# Mutating a minibinder against a putative amidase domain

The starting design is a 91-residue minibinder aimed at a putative amidase domain-containing protein from Bacillota.

Target: MLKETGYRRKDALLYAKQWALSRNPRYLDFENMGGDCTNFASQCIYAGSGVMNYTPTTGWYYNSGWDRTPSWTGVEYLYKFLVGNRSVGPYAVETEEAGAQPGDIVQLGNADGFYHSPVIVYVSPGHIFVAAHTYDAYMRPLDSYIYEKARFLHIQGVRSW

Starting design: MKIFKVADFTKYFEGEPTEEEKKYVYFELKILFGNSSKAKVELDYEKKIIYVTVSNYDLKQAQKIISLALASATRHGRKPKPVKVELVDER

Folding the sequences together gives this model.
Amino acid sequence: MLKETGYRRKDALLYAKQWALSRNPRYLDFENMGGDCTNFASQCIYAGSGVMNYTPTTGWYYNSGWDRTPSWTGVEYLYKFLVGNRSVGPYAVETEEAGAQPGDIVQLGNADGFYHSPVIVYVSPGHIFVAAHTYDAYMRPLDSYIYEKARFLHIQGVRSW
Amino acid sequence: MKIFKVADFTKYFEGEPTEEEKKYVYFELKILFGNSSKAKVELDYEKKIIYVTVSNYDLKQAQKIISLALASATRHGRKPKPVKVELVDER
């Protein structure tokens, strides 16, 4: 029977602060292979979750650069995993900007689709600040990005056995 | 733009490719070549050929990326099999 556990937002934020401007050597750097932003976001979520989903192909896990799922590194696949996950691992709902909290993910897009997955690290009235890779940022204002659309993924919790 | 070719690429699978594996090979290649605007990926499972048209990548990088995509999509927890990649056109 799956157990519901809390998403440890503090742990996700500590990870983001530690690694936003550098690279954790446990993970391959994807900057020159499509961008590292979603890989970094997944690392932050994992720091707050402690649990991966090892379902082949459609799960969300990282053992190495050659043994991982597309959802670990791909913007659209991370979205699909988080909002669709009814099994082991973190799960999310799409929310309005007002519902977003530190440790959540915002994804940025244009007419061709979503292309960036910053991690929200601070929220004040009318202002959201993020950490991201490619290009590396910590405490960057969300409104300093140029984008046509955004979606907010509110991580509701984590399921484990 | 460069065109990279992998012949007989289905030999890198552990057995016959499943429909799920075929879908994800395409997506992994598109994701991992994402620094090239307008990257084009063509997979022909009957002729067993991959063509990748991209900019800003050399042969060594393309071999690494294609090896990672094949390994990731087929869910093998081993080092990627060596992939023979040819540069067949440059513009």

The binder's first helix lies across target Thr57, Pro70 and Tyr77, with its Glu28 forming a salt bridge to target Arg68. The second helix meets target Met33, and the following loop rests against target Trp66.

All structures and effects on binding here are computed, not measured, and reflect how a structure prediction model judges the interface. Each trial mutates the best design so far, called the template.

## Trial 1: A71F

Binder Ala71, in the second helix, grazes target Trp66. What does phenylalanine do here?

Result: The model finds binding far less likely and cannot place the binder confidently. The ring may simply not fit. The template stays.

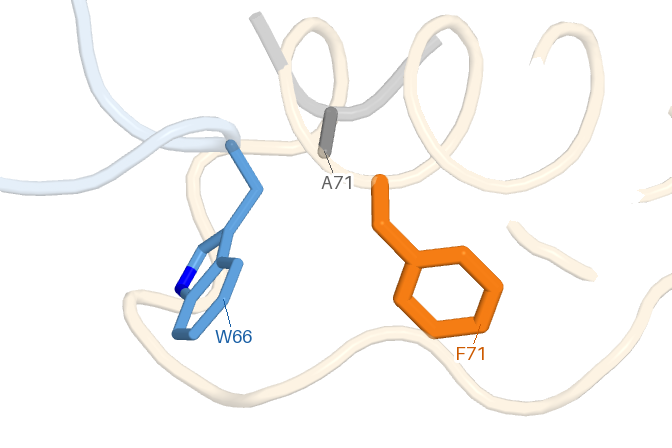
A71F near target Trp66, with the old side chain gray, the new one orange and target residues blue. Here and below, any dashes link polar atoms that lie close in one sampled model; only those that persist from model to model count as bonds in the text.

## Trial 2: Y24R

Binder Tyr24, in the first helix, lies against target Thr57, Thr58, Pro70 and Tyr77. How does arginine compare?

Result: By the model, the mutant is more likely to bind, and it becomes the template. Arg24 keeps the Pro70 contact and hydrogen-bonds to the backbone of target Arg68, which may outweigh their neighbouring positive charges. Binder Ile31 also gains contact with Pro70, while Glu28 loses it.

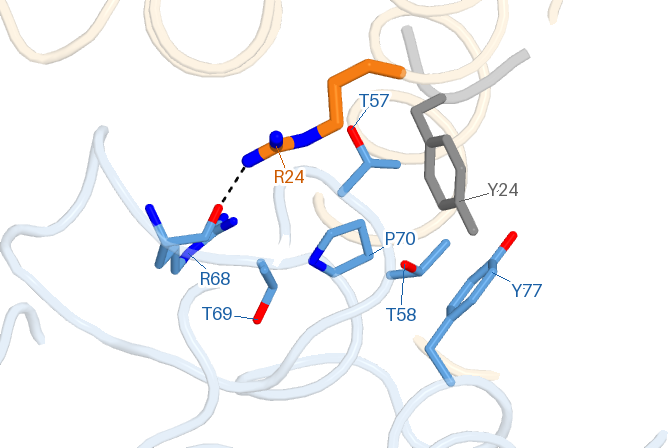
Y24R with target Thr57, Thr58, Arg68, Thr69, Pro70 and Tyr77.

## Trial 3: K79E

Binder Lys79, a loop residue, rests on target Trp66. What follows from reversing its charge?

Result: The predicted chance of binding hardly moves, so the template stands. Glu79 also rests on Trp66, suggesting that the sign of the charge matters little.

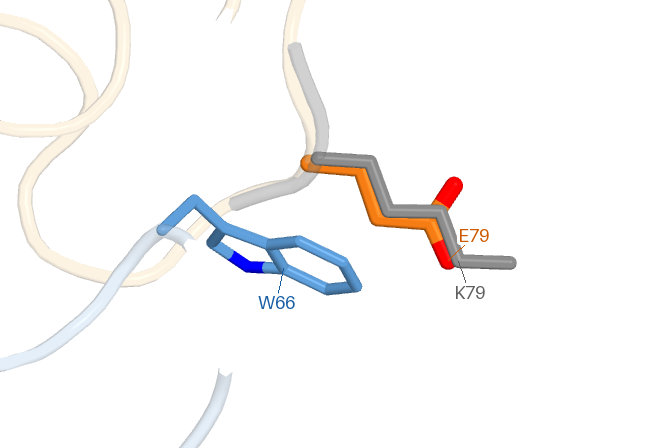
K79E beside target Trp66.

## Trial 4: K79L

What if the same binder lysine, against target Trp66, becomes leucine?

Result: Binding is much less likely in the model, which finds no reliable arrangement. Since lysine and glutamate both serve, the loop may need a polar tip or an unbranched stem here. Lys79 stays.

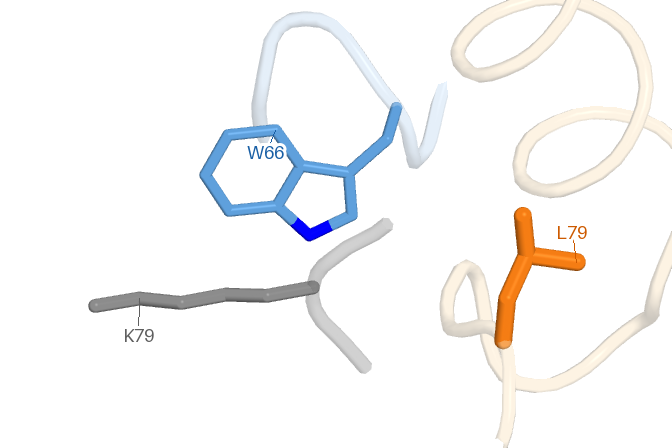
K79L, overlaid on the template's pose, beside target Trp66.

## Trial 5: R78M

Binder Arg78, in the same loop, makes a backbone hydrogen bond with target Trp66. How does methionine fare?

Result: The model rates this mutant less likely to bind, and it is dropped. Met78 only brushes Trp66, although binder Ser72 gains contact there. A charged side chain may help position the loop for the hydrogen bond.

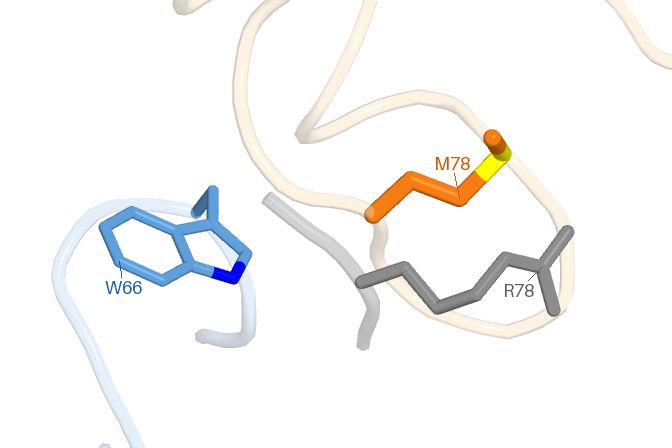
R78M beside target Trp66.

## Trial 6: N35M

Binder Asn35, in the first helix, hydrogen-bonds to the backbone of target Gly34 and Thr73. What changes with methionine?

Result: Predicted binding becomes less likely, so Asn35 remains. Met35 merely skims target Asp112, Gly113 and Phe114, and binder Ile31 loses target Gly74. Exposed backbone probably needs the hydrogen-bonding partner that an amide provides.

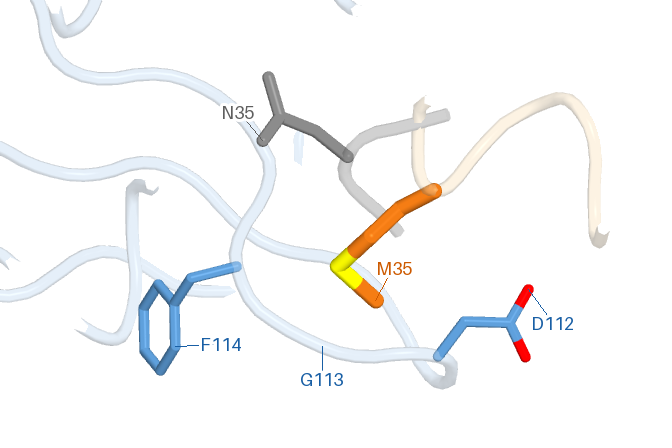
N35M with target Asp112, Gly113 and Phe114, the old binder overlaid on the new pose.

## Trial 7: L32G

Binder Leu32, in the first helix, touches target Phe30 and Met33 and shares a backbone hydrogen bond with target Gly34. What happens without its side chain?

Result: This mutant is less likely to bind, by the model, and is set aside. Gly32 makes only faint contact, and binder Ile31 loses target Pro70, Gly74 and Tyr77. Glycine removes hydrophobic packing and may also loosen the helix.

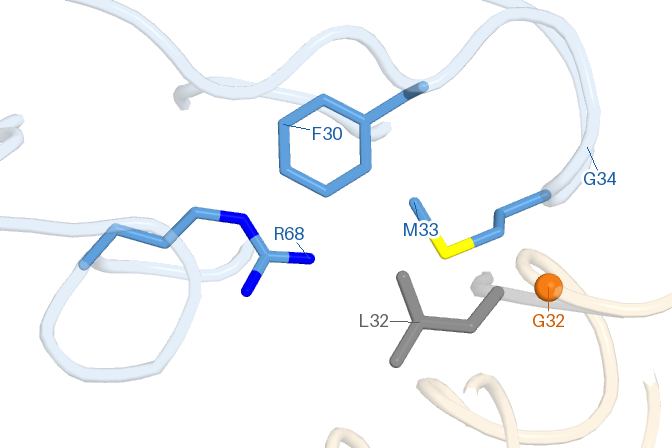
L32G with target Phe30, Met33, Gly34 and Arg68.

## Trial 8: L32I

How does isoleucine compare with binder Leu32 against target Phe30 and Met33?

Result: The modelled likelihood of binding falls sharply, with no dependable placement. Taken with glycine, this suggests that leucine's shape matters: isoleucine is equally large but branches nearer the backbone. Leu32 stays.

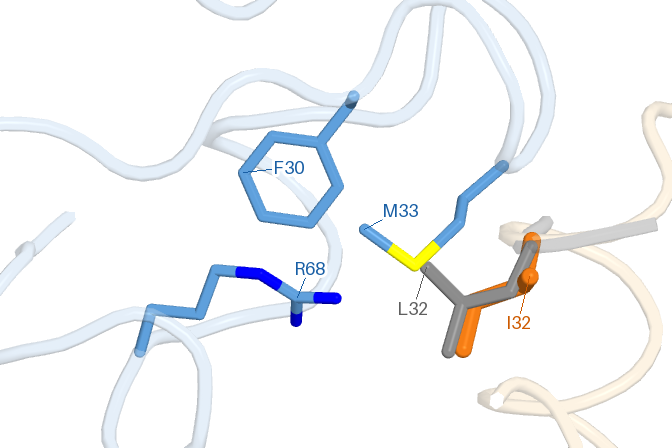
L32I, overlaid on the template's pose, with target Phe30, Met33 and Arg68.

## Trial 9: G77N

Binder Gly77, in the loop, forms a backbone hydrogen bond with target Trp66. What does asparagine do?

Result: The model makes binding far less likely, and the template holds. The bond disappears, leaving Asn77 just grazing target Trp66 and Asp67. The loop may depend on a conformation that glycine adopts most easily.

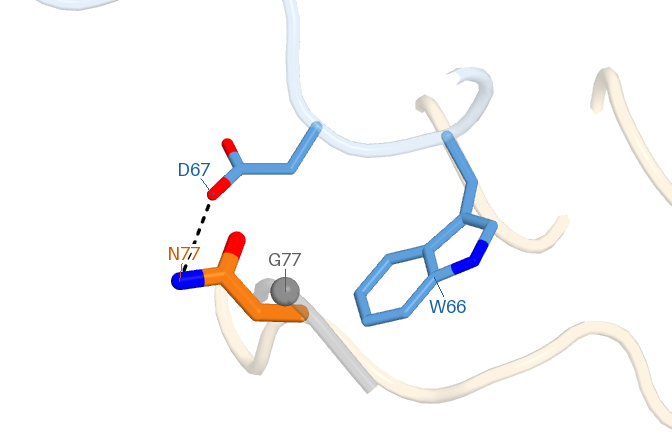
G77N with target Trp66 and Asp67.

## Trial 10: P80F

Binder Pro80, further along the loop, sits against target Trp66. What about an aromatic ring instead?

Result: Binding is predicted to be much less likely, and no trustworthy complex emerges. Proline's compact, rigid ring may shape the loop in a way phenylalanine cannot. Pro80 stays.

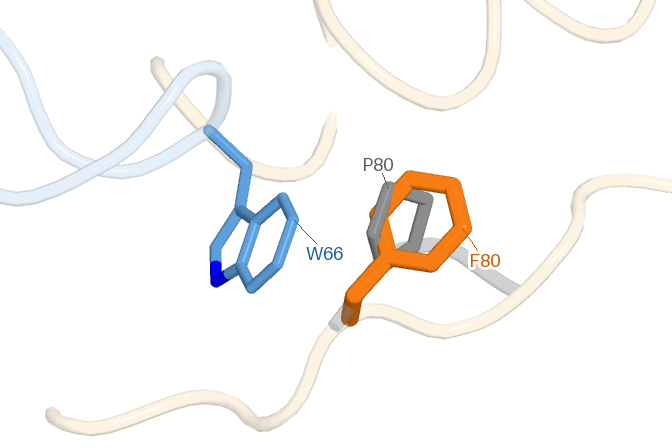
P80F beside target Trp66.

## Trial 11: K30D

Binder Lys30, in the first helix, has no consistent target contact. How does aspartate behave there?

Result: The model considers the mutant more likely to bind, making it the new template. Asp30 hydrogen-bonds to target Tyr77. A short carboxylate suits a tyrosine hydroxyl, which plausibly explains the gain.

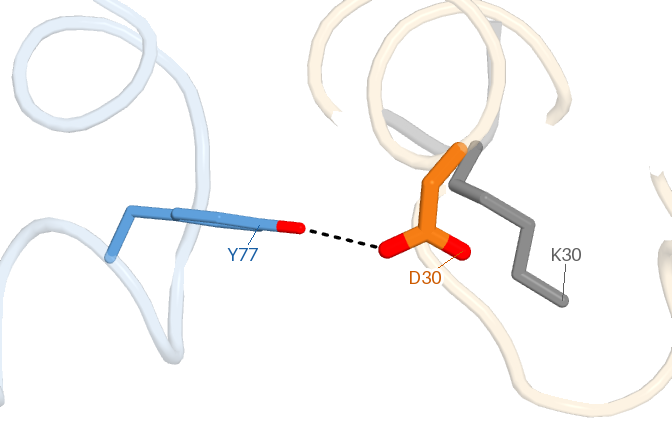
K30D beside target Tyr77.

## Trial 12: I31A

Binder Ile31, next along the helix, contacts target Pro70, Thr73, Gly74 and Tyr77. What follows from shrinking it to alanine?

Result: By the model, binding is far more likely, and the mutation is carried forward. Ala31 still touches Pro70 and Tyr77. Binder Lys23 now meets target Thr57, and Glu28 regains Pro70. Binder Arg24 leaves Pro70, hydrogen-bonds to target Tyr61 and escapes the charge of target Arg68. Although binder Leu32 loses its backbone bond, the smaller residue probably lets the helix settle better.

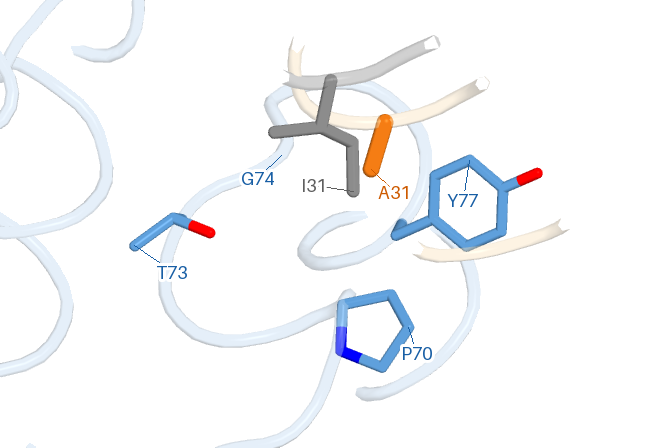
I31A with target Pro70, Thr73, Gly74 and Tyr77.

## Trial 13: S37G

Binder Ser37, in the loop after the first helix, has no lasting target contact. Does glycine matter here?

Result: The mutant is about as likely to bind in the model, and is not adopted. Gly37 lightly touches target Asp112, Gly113 and Tyr115, while binder Leu32 loses target Phe30. The position seems peripheral.

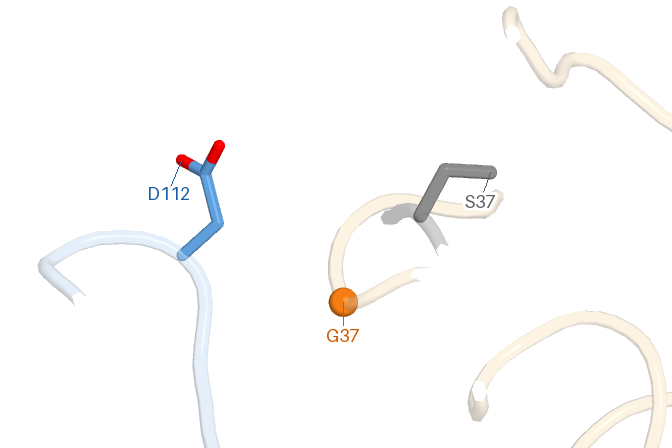
S37G near target Asp112.

## Trial 14: R78K

How does lysine compare with binder Arg78 and its backbone hydrogen bond to target Trp66?

Result: The model sees no real change in the chance of binding, so Arg78 stays. Lys78 preserves the bond that methionine loses, consistent with a preference for a long, charged side chain.

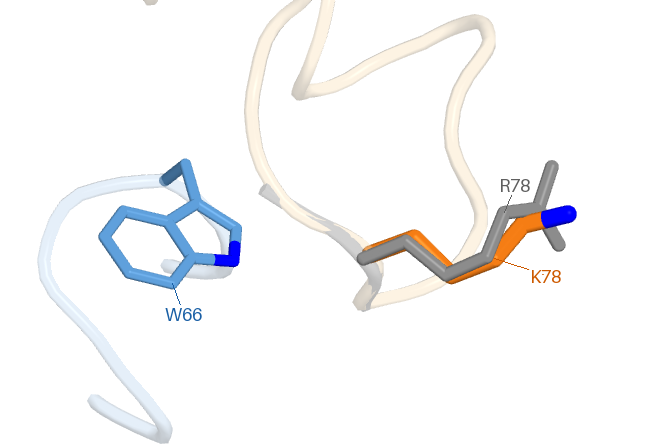
R78K beside target Trp66.

## Trial 15: F27A

Binder Phe27, in the first helix, covers target Thr57, Pro70 and Tyr77. What happens when it becomes alanine?

Result: Predicted binding is about equally likely, and the template is kept. Ala27 still reaches Pro70 and Tyr77, so the ring appears dispensable, though binder Asn35 loses its bond to target Gly34.

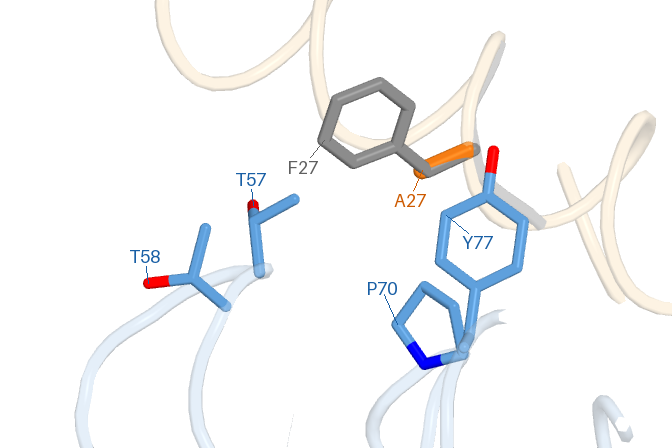
F27A with target Thr57, Thr58, Pro70 and Tyr77.

## Trial 16: E28H

Binder Glu28, in the first helix, forms a salt bridge with target Arg68 and touches target Pro70. How does histidine fare?

Result: The modelled chance of binding is essentially unchanged, so Glu28 remains. His28 lies against target Arg68, Thr69 and Pro70 and bonds to the Arg68 backbone. Binder Ser72 also bonds to Arg68, while binder Arg24 loses its hydrogen bonds. Gains and losses may cancel.

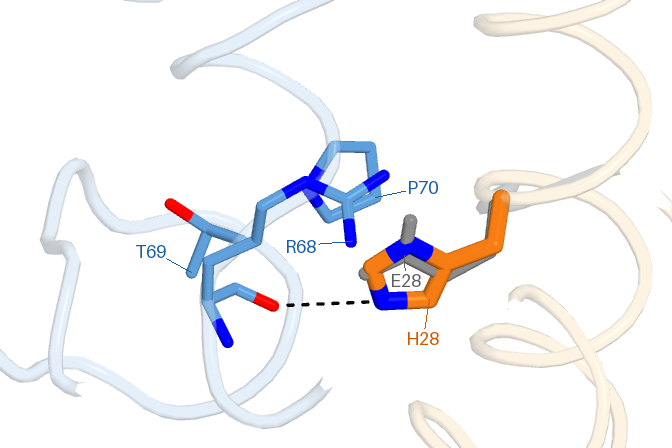
E28H with target Arg68, Thr69 and Pro70.

## What the target wants

The best design carries Y24R/K30D/I31A. The model places it confidently and finds it far more likely to bind than the starting design.

Final design: MKIFKVADFTKYFEGEPTEEEKKRVYFELDALFGNSSKAKVELDYEKKIIYVTVSNYDLKQAQKIISLALASATRHGRKPKPVKVELVDER

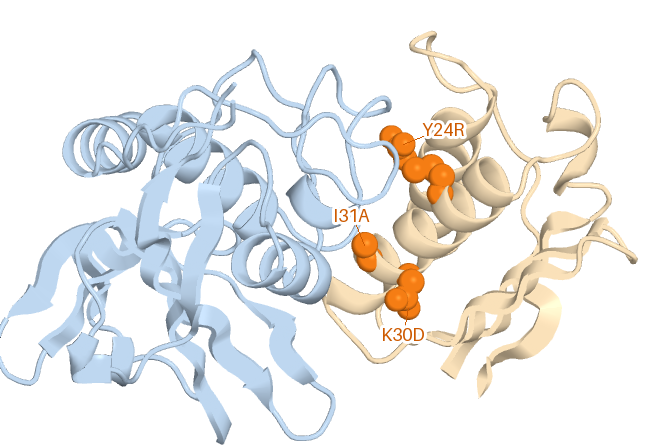
The final complex, with the target pale blue, the binder pale orange and side chains that differ from the start as orange spheres.

Along the binder's first helix, the predictions favor a small residue at 31 against target Pro70 and Tyr77, with hydrogen-bonding partners nearby: Arg24 for target Tyr61 and the Arg68 backbone, Asp30 for Tyr77, and Asn35 for the backbone around Gly34 and Thr73. They favor leucine at 32, by target Phe30, over glycine or isoleucine. Binder positions 27, 28 and 37 tolerate the replacements tried.

Around target Trp66, the predictions favor binder Gly77 and Pro80, arginine or lysine at 78, and lysine or glutamate at 79. They argue against phenylalanine at 71 or 80, asparagine at 77, and the hydrophobic replacements tried at 35, 78 and 79.